# Side-chain substitutions in a minibinder for a Larkinella DUF4890 protein

A surface that mixes positive charges with nonpolar patches poses a chemical problem: a binder must cover the hydrocarbon without stranding charged groups away from water or a partner. The target here, a DUF4890 domain-containing protein from Larkinella, presented such a surface, with arginines and lysines interspersed among leucines and aromatic rings. All structures and binding effects described here were computed, not measured in a laboratory.

Target sequence: MHRVILSAAIVLLLSGPLRAQSTLSAEQKTQLKAWQEANLAELNLTEEQKPKVEAIQQTYRQGLADLKNSNGSRLAKYRTYNDLKERRNQQMSEVLTREQYKTYRQQQEEQEKELKKRRSSRN

Starting binder sequence: EEEEEEELEDLTEEELEKMASMFESMAFAIAILAVEEGTEEAELQFQSIYQEFEQFMDALEKKLQQ

This is the structural model for those sequences.
């Protein structure tokens, strides 16, 4: 179920019409939100873990906000983004169980796999 | 922009593909951020990042065709 939501969200977001849009459509927003919620639900977080994961996500979101407001080159932005991802992964590994962390990493791998498929069909 | 094309000259094909993957992942992450903020300003910033991604992909394709 979440993989169907992920596939739909990626296709809607990264398909050709997005280039011409000035804003995300309501459908795109709904799919992305559903995908985020499905991913969190799959982790089966304990009540103790939930505020810790939210704090990690908020730190990551602030880093992304700082990045999108920066004037650096594409390569500099790439390096900064990679550092943000690695930091989030490290913080998650300290909070999640081994099995939850495995699921979390699989979610990231599936996202990258679906994005790569879209890139291959970009023609 | 011209500096970024020169930087691309120094990277292997594998490194360029990893960078393309990371730029696309970054654009997707910024789209998620725009949804969470829900403001028009956040969505315009997402579009700007996506346009940079498209420019990078064009440069990458040109490089790989050499």
């Amino acid at each position: 179920m979440h993989r169907v939501i992920l596939s739909a969200a990626i296709v809607l977001l990264l398909s050709g019409p997005l280039r011409a849009q000035s804003t995300l459509s309501a459908e795109q927003k709904t799919q992305l939100k559903a995908w985020q919620e499905a991913n969190l639900a799959e982790l089966n977080l304990t009540e103790e873990q939930k505020p810790k994961v939210e704090a990690i996500q908020q730190t990551y979101r602030q880093g992304l906000a700082d990045l999108k407001n920066s004037n650096g080159s594409r390569l500099a932005k790439y390096r900064t983004y990679n550092d943000l991802k690695e930091r989030r992964n490290q913080q998650m590994s300290e909070v999640l169980t081994r099995e939850q962390y495995k699921t979390y990493r699989q979610q990231q791998e599936e996202q990258e796999k679906e994005l790569k498929k879209r890139r291959s069909s970009r023609n | 922009e011209e500096e970024e094309e020169e930087e691309l000259e120094d990277l292997t094909e594998e490194e360029l593909e990893k960078m393309a993957s990371m730029f696309e992942s970054m654009a997707f992450a910024i789209a998620i951020l725009a949804v969470e903020e829900g403001t028009e300003e956040a969505e315009l910033q997402f579009q700007s990042i996506y346009q940079e991604f498209e420019q990078f992909m064009d440069a990458l394709e040109k490089k790989l065709q050499q």

The 66-residue minibinder had three helices, with the second and third supplying most of the interface. Each mutant was made from, and compared with, the best design so far, called the working design.

## E to I at position 24

Introduced into the starting design, E to I at position 24 produced no net change in predicted binding. This helix 2 glutamate had lain against target L115 and formed a salt bridge with target R119. Isoleucine gave up both but stayed against R119 and reached target L14, so new nonpolar contact may have offset the lost charge pair. The substitution was not kept.

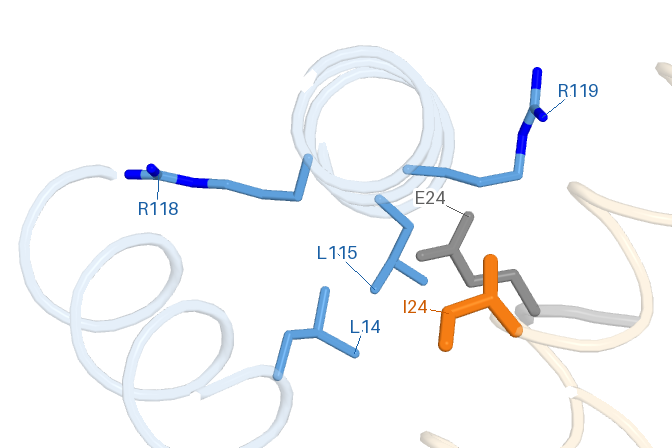
E to I at position 24, with the old side chain in gray, the new in orange, and target L14, L115, R118 and R119 in blue. Each close-up shows one of several predicted models, with close polar atoms joined by dashes; the text goes by what most predictions agree on, which may be fewer bonds.

## M to V at position 22 and S to I at position 25

Predicted binding under M to V at position 22 with S to I at position 25 was preserved. In helix 2, valine still met target Y78 and Y81 but lacked methionine's reach to N82 and K85. Isoleucine traded serine's hydrogen bonding to target Y81 for contact with E112 and L115, while still touching the ring. The separate effects were unresolved, and neither substitution was retained.

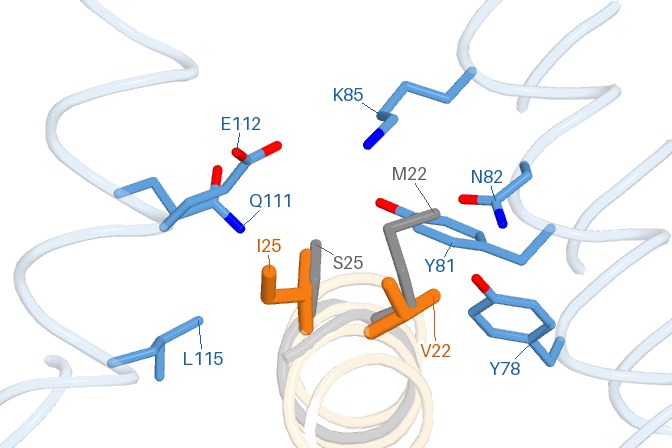
M to V at position 22 and S to I at position 25, with target Y78, Y81, E112 and L115.

## E to Q at position 52

With E to Q at position 52, the modelled interaction was essentially unaffected. The helix 3 glutamate had made a salt bridge with target K77 and a backbone hydrogen bond with target R74. Neutral glutamine held no consistent contact, suggesting that these interactions contributed little overall. Glutamate stayed.

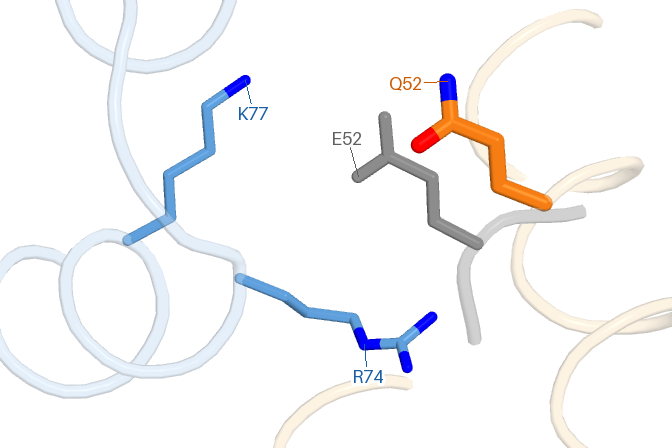
E to Q at position 52, with target R74 and K77.

## S to E at position 25

When S to E at position 25 was introduced, predicted binding improved. Serine had hydrogen-bonded to target Y81; the longer glutamate touched and hydrogen-bonded to both Y81 and Y60. A carboxylate readily accepts hydrogen bonds from tyrosine hydroxyls, which the earlier isoleucine could not do, and this plausibly explained the gain. Binder K18 also came against target Y78. This mutant became the working design.

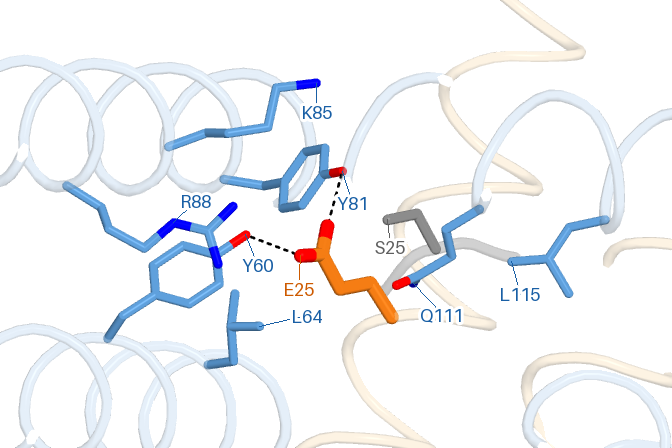
S to E at position 25, with target Y60 and Y81 among the surrounding residues.

## F to L at position 28

For F to L at position 28, the prediction was better binding. The helix 2 phenylalanine had rested against target I10, L32 and W35, whereas leucine met L13 and W35. The smaller, more flexible side chain may have fitted this nonpolar patch more easily. Leucine was carried forward.

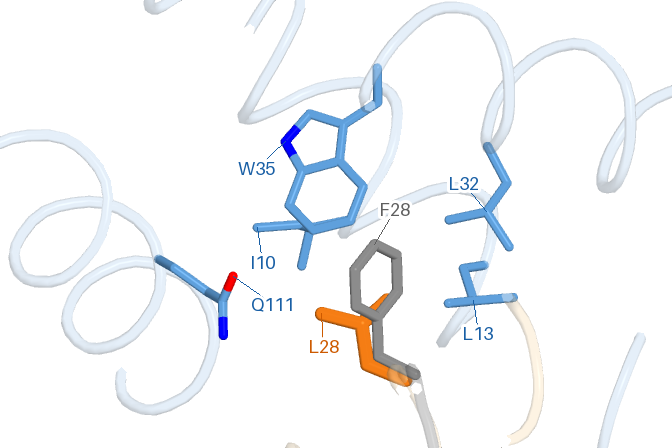
F to L at position 28, with target I10, L13, L32 and W35.

## F to Y at position 23 and F to L at position 53

Together, F to Y at position 23 and F to L at position 53 were a predicted gain for binding. In helix 2, F23 had lain against target R74, which tyrosine only grazed. In helix 3, F53 had contacted target R119, while leucine just brushed target L14. These sparser contacts did not explain the gain, and neither substitution could be credited alone. Both entered the working design.

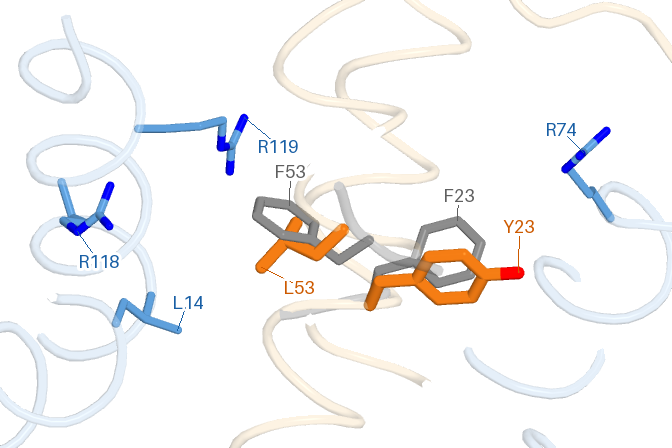
F to Y at position 23 and F to L at position 53, with target L14, R74 and R119.

## L to A at position 33

Introduced into the working design, L to A at position 33 produced a loss in predicted binding. The helix 2 leucine had leaned on target R61, whereas alanine made no lasting contact. Arginine has a hydrocarbon stem beneath its charged tip, and a methyl group was probably too short to cover it. Leucine was retained.

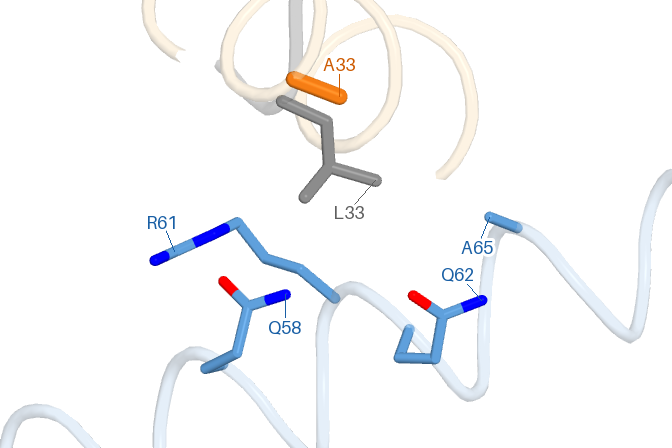
L to A at position 33, with target Q58, R61, Q62 and A65.

## S to T at position 48 and L to Q at position 60

Predicted binding under S to T at position 48 with L to Q at position 60 was impaired. Both lay in helix 3. Serine had hydrogen-bonded to target K68, which threonine merely skimmed; position 60 touched target R119 only lightly with either residue. The lost hydrogen bond or poorer helix packing by glutamine could have been responsible. Both substitutions were discarded.

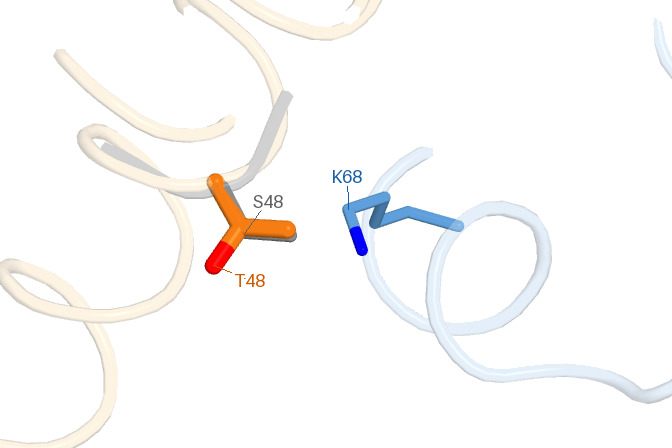
S to T at position 48, with target K68.

## D to L at position 58

With D to L at position 58, the modelled interaction was disfavoured. The helix 3 aspartate had formed a salt bridge with R122, in a loop at the target's C-terminal end. Leucine found no steady partner, so the mutant apparently surrendered a charge pair for nothing in return. Aspartate remained.

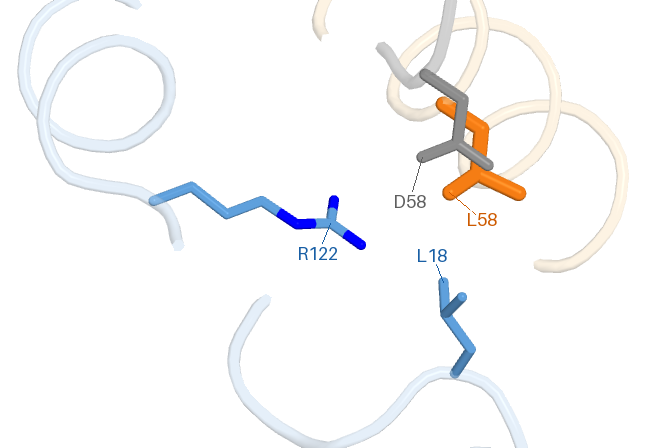
D to L at position 58, with target L18 and R122.

## A to L at position 31 and I to V at position 32

When A to L at position 31 and I to V at position 32 were introduced, predicted binding was left essentially unchanged. In helix 2, leucine kept alanine's contact with target L24 and exchanged target L13 for L32. Valine kept isoleucine's contacts with target Q36 and R61 and also met target L32. Nearby, binder M26, L28 and V35 lost contacts, perhaps cancelling any benefit. The pair was not adopted.

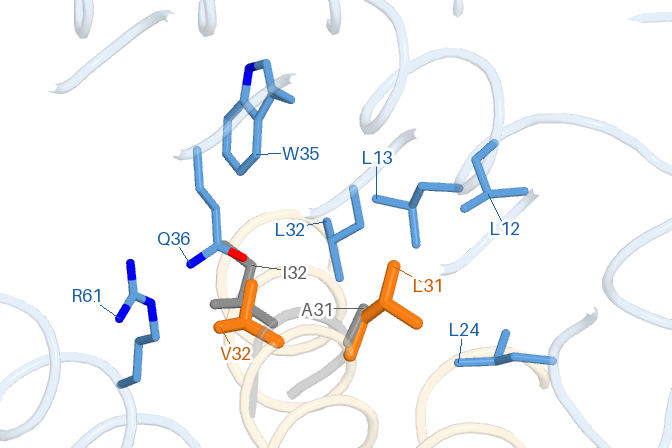
A to L at position 31 and I to V at position 32, with target L13, L24, L32, Q36 and R61.

## E to M at position 54

For E to M at position 54, the prediction was worse binding. The helix 3 glutamate had paired with target R122, whereas methionine held no regular contact, and binder F46 and Y50 slipped away from target L18. A long nonpolar side chain may have been ill suited to this charged neighbourhood. The substitution was rejected.

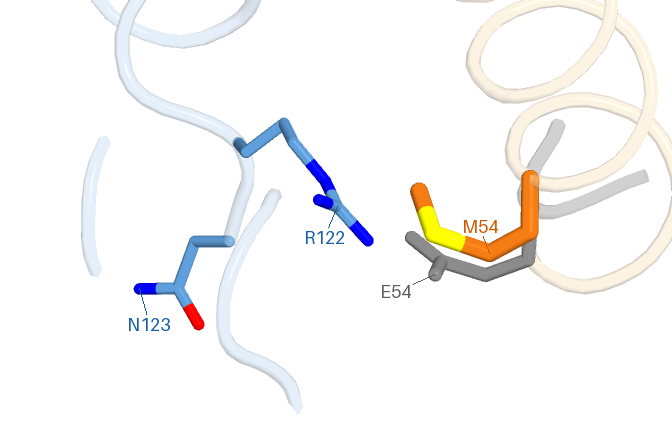
E to M at position 54, with target R122 and N123.

## Q to N at position 45

The substitution Q to N at position 45 was computed to be binding-neutral. The helix 3 glutamine had only brushed target A65 and N69, and the shorter asparagine did the same while also grazing K68. Neither amide seemed to contribute much, and the working design stood.

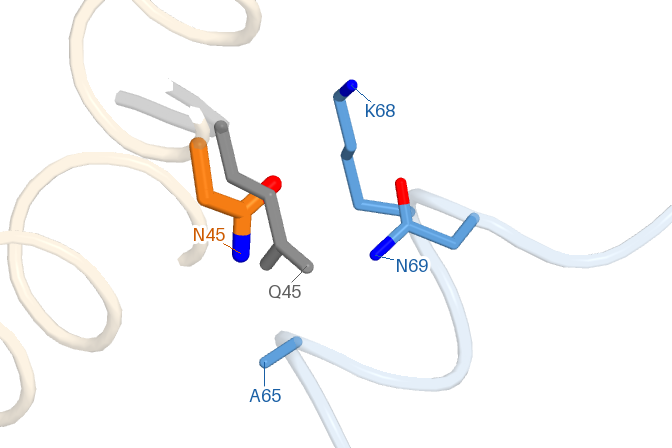
Q to N at position 45, with target A65, K68 and N69.

## A to L at position 20

Introduced into the working design, A to L at position 20 produced a loss in predicted binding. Both residues lay against target R119 from helix 2, so the contacts offered no clear explanation. The larger leucine may have crowded the arginine. Alanine was kept.

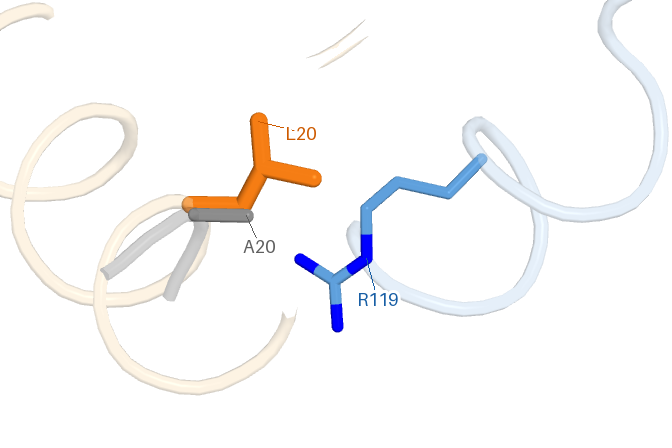
A to L at position 20, with target R119.

## A to S at position 31 and E to L at position 61

Predicted binding under A to S at position 31 with E to L at position 61 was impaired. Serine kept alanine's contact with target L13 but lost L24. Near the end of helix 3, leucine touched target N123 but forfeited glutamate's hydrogen bond to it and its salt bridge with target R122. Binder D58 lost its bridge to R122 as well. These broken charge pairs were a plausible cause, although a hydroxyl among the target's leucines could also have hurt. Neither substitution was kept.

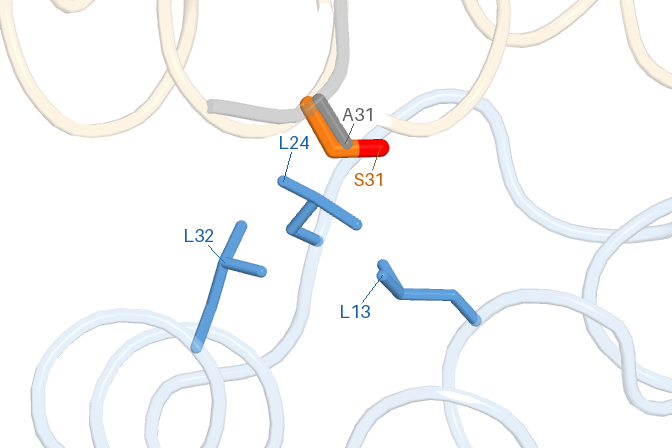
A to S at position 31, with target L13, L24 and L32.

## M to F at position 22

With M to F at position 22, the modelled interaction was essentially unaffected. Phenylalanine kept methionine's contacts with target K77, Y78 and Y81 and added L67, but binder M26 lost L67 in turn. The ring appeared to redistribute contact rather than extend it. Methionine stayed.

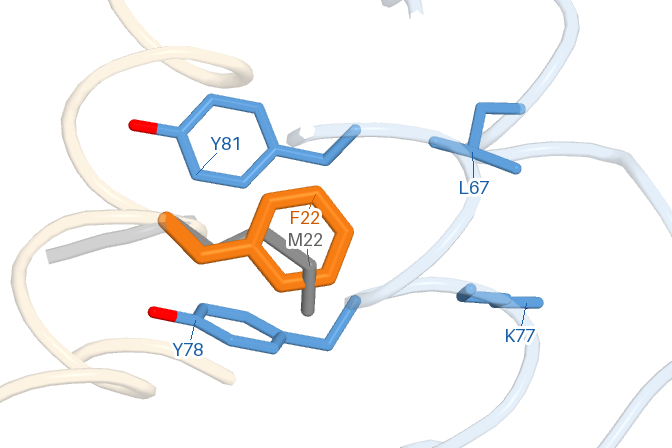
M to F at position 22, with target L67, K77, Y78 and Y81.

## M to V at position 19

When M to V at position 19 was introduced, predicted binding improved. The helix 2 methionine had touched target R74 and Y78, and valine kept only R74. However, binder L11 and E15 now met target L75, and binder Y23 hydrogen-bonded to R74. The shorter side chain may have let its neighbours settle closer. This mutant became the working design.

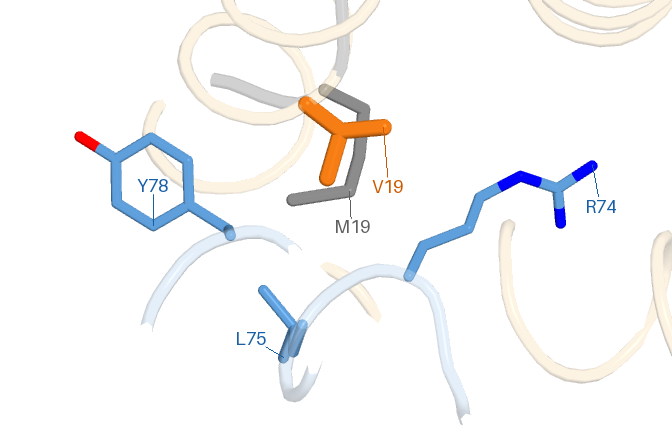
M to V at position 19, with target R74, L75 and Y78.

## E to S at position 54

For E to S at position 54, the prediction was little or no change in binding. Glutamate had now formed salt bridges with target R118 and R122, while serine scarcely reached R122. The charge therefore seemed dispensable, suggesting that the earlier loss with methionine owed something to its nonpolar bulk, although the working design had since changed. Glutamate was retained.

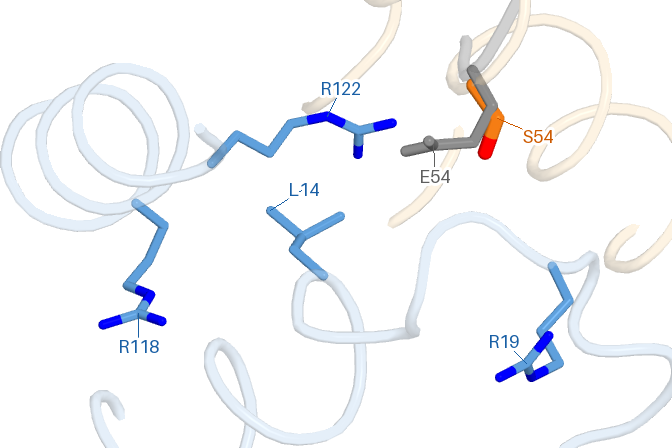
E to S at position 54, with target R118 and R122 among the nearby residues.

## Y to A at position 50

The substitution Y to A at position 50 was computed to be binding-neutral. The helix 3 tyrosine had rested on L18 in a target loop, and alanine made only glancing contact there. The ring apparently added little, but the mutant offered no advantage and was not adopted.

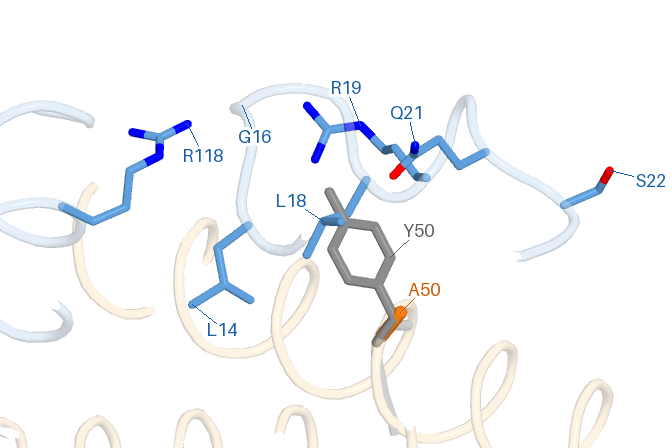
Y to A at position 50, with target L18 and its neighbours.

## A to G at position 31 and Q to N at position 45

Introduced together, A to G at position 31 and Q to N at position 45 produced no net change in predicted binding. Alanine had sat against target L24, while glycine only skirted target L24 and L32. Asparagine again grazed target A65, K68 and N69, and binder E52 lost a salt bridge with K68. Since asparagine alone had been neutral, alanine's methyl group seemed unnecessary. Neither substitution was kept.

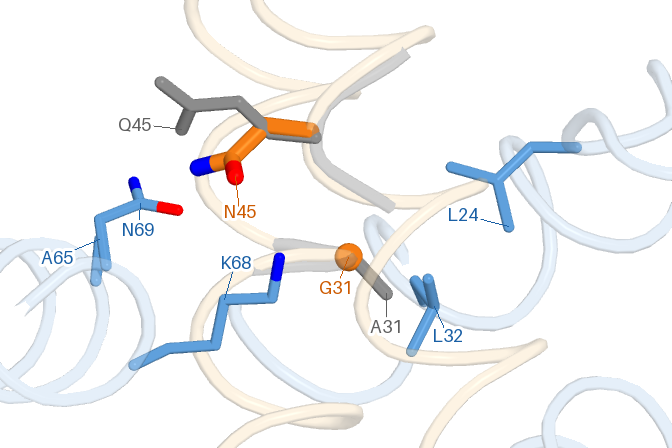
A to G at position 31 and Q to N at position 45, with target L24, L32, A65, K68 and N69.

## The final design and its interface

The best design overall carried M to V at position 19, F to Y at position 23, S to E at position 25, F to L at position 28 and F to L at position 53. Its predicted binding was far better than that of the start, and its interface was modelled with confidence.

Final binder sequence: EEEEEEELEDLTEEELEKVASMYEEMALAIAILAVEEGTEEAELQFQSIYQELEQFMDALEKKLQQ

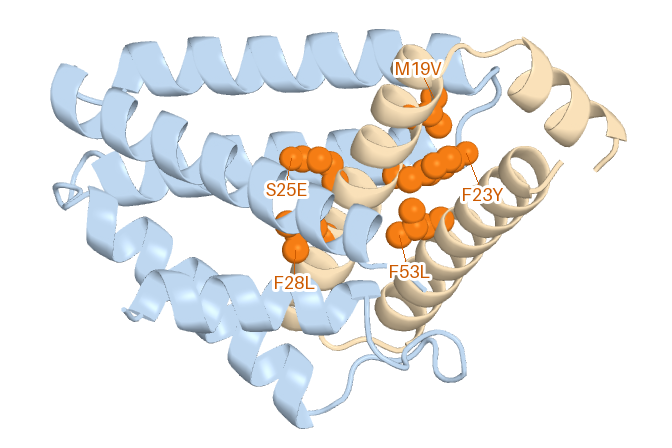
The final complex, with the target in pale blue, the binder in pale orange and the substituted side chains as orange spheres.

The predictions favoured a helix 2 with nonpolar side chains of well-matched size: leucine at 28 against target W35, leucine at 33 along target R61, and compact residues at 19 and 20 beside target R74 and R119. Among these they favoured glutamate at 25, which in the final model hydrogen-bonded to target Y60 and Q111 and lay against Y81. Tyrosine at 23 and leucine at 53 were supported only as a pair.

On helix 3, they favoured an acid facing target R122 at position 58 and probably at 61, a polar residue at 54 and, less certainly, serine at 48 beside target K68. Binder positions 22, 24, 45, 50 and 52 tolerated the replacements tried, so a visible contact was not always an important one. The changes to avoid, by these predictions, were enlarging position 20, truncating position 33 and placing long nonpolar side chains opposite target R122.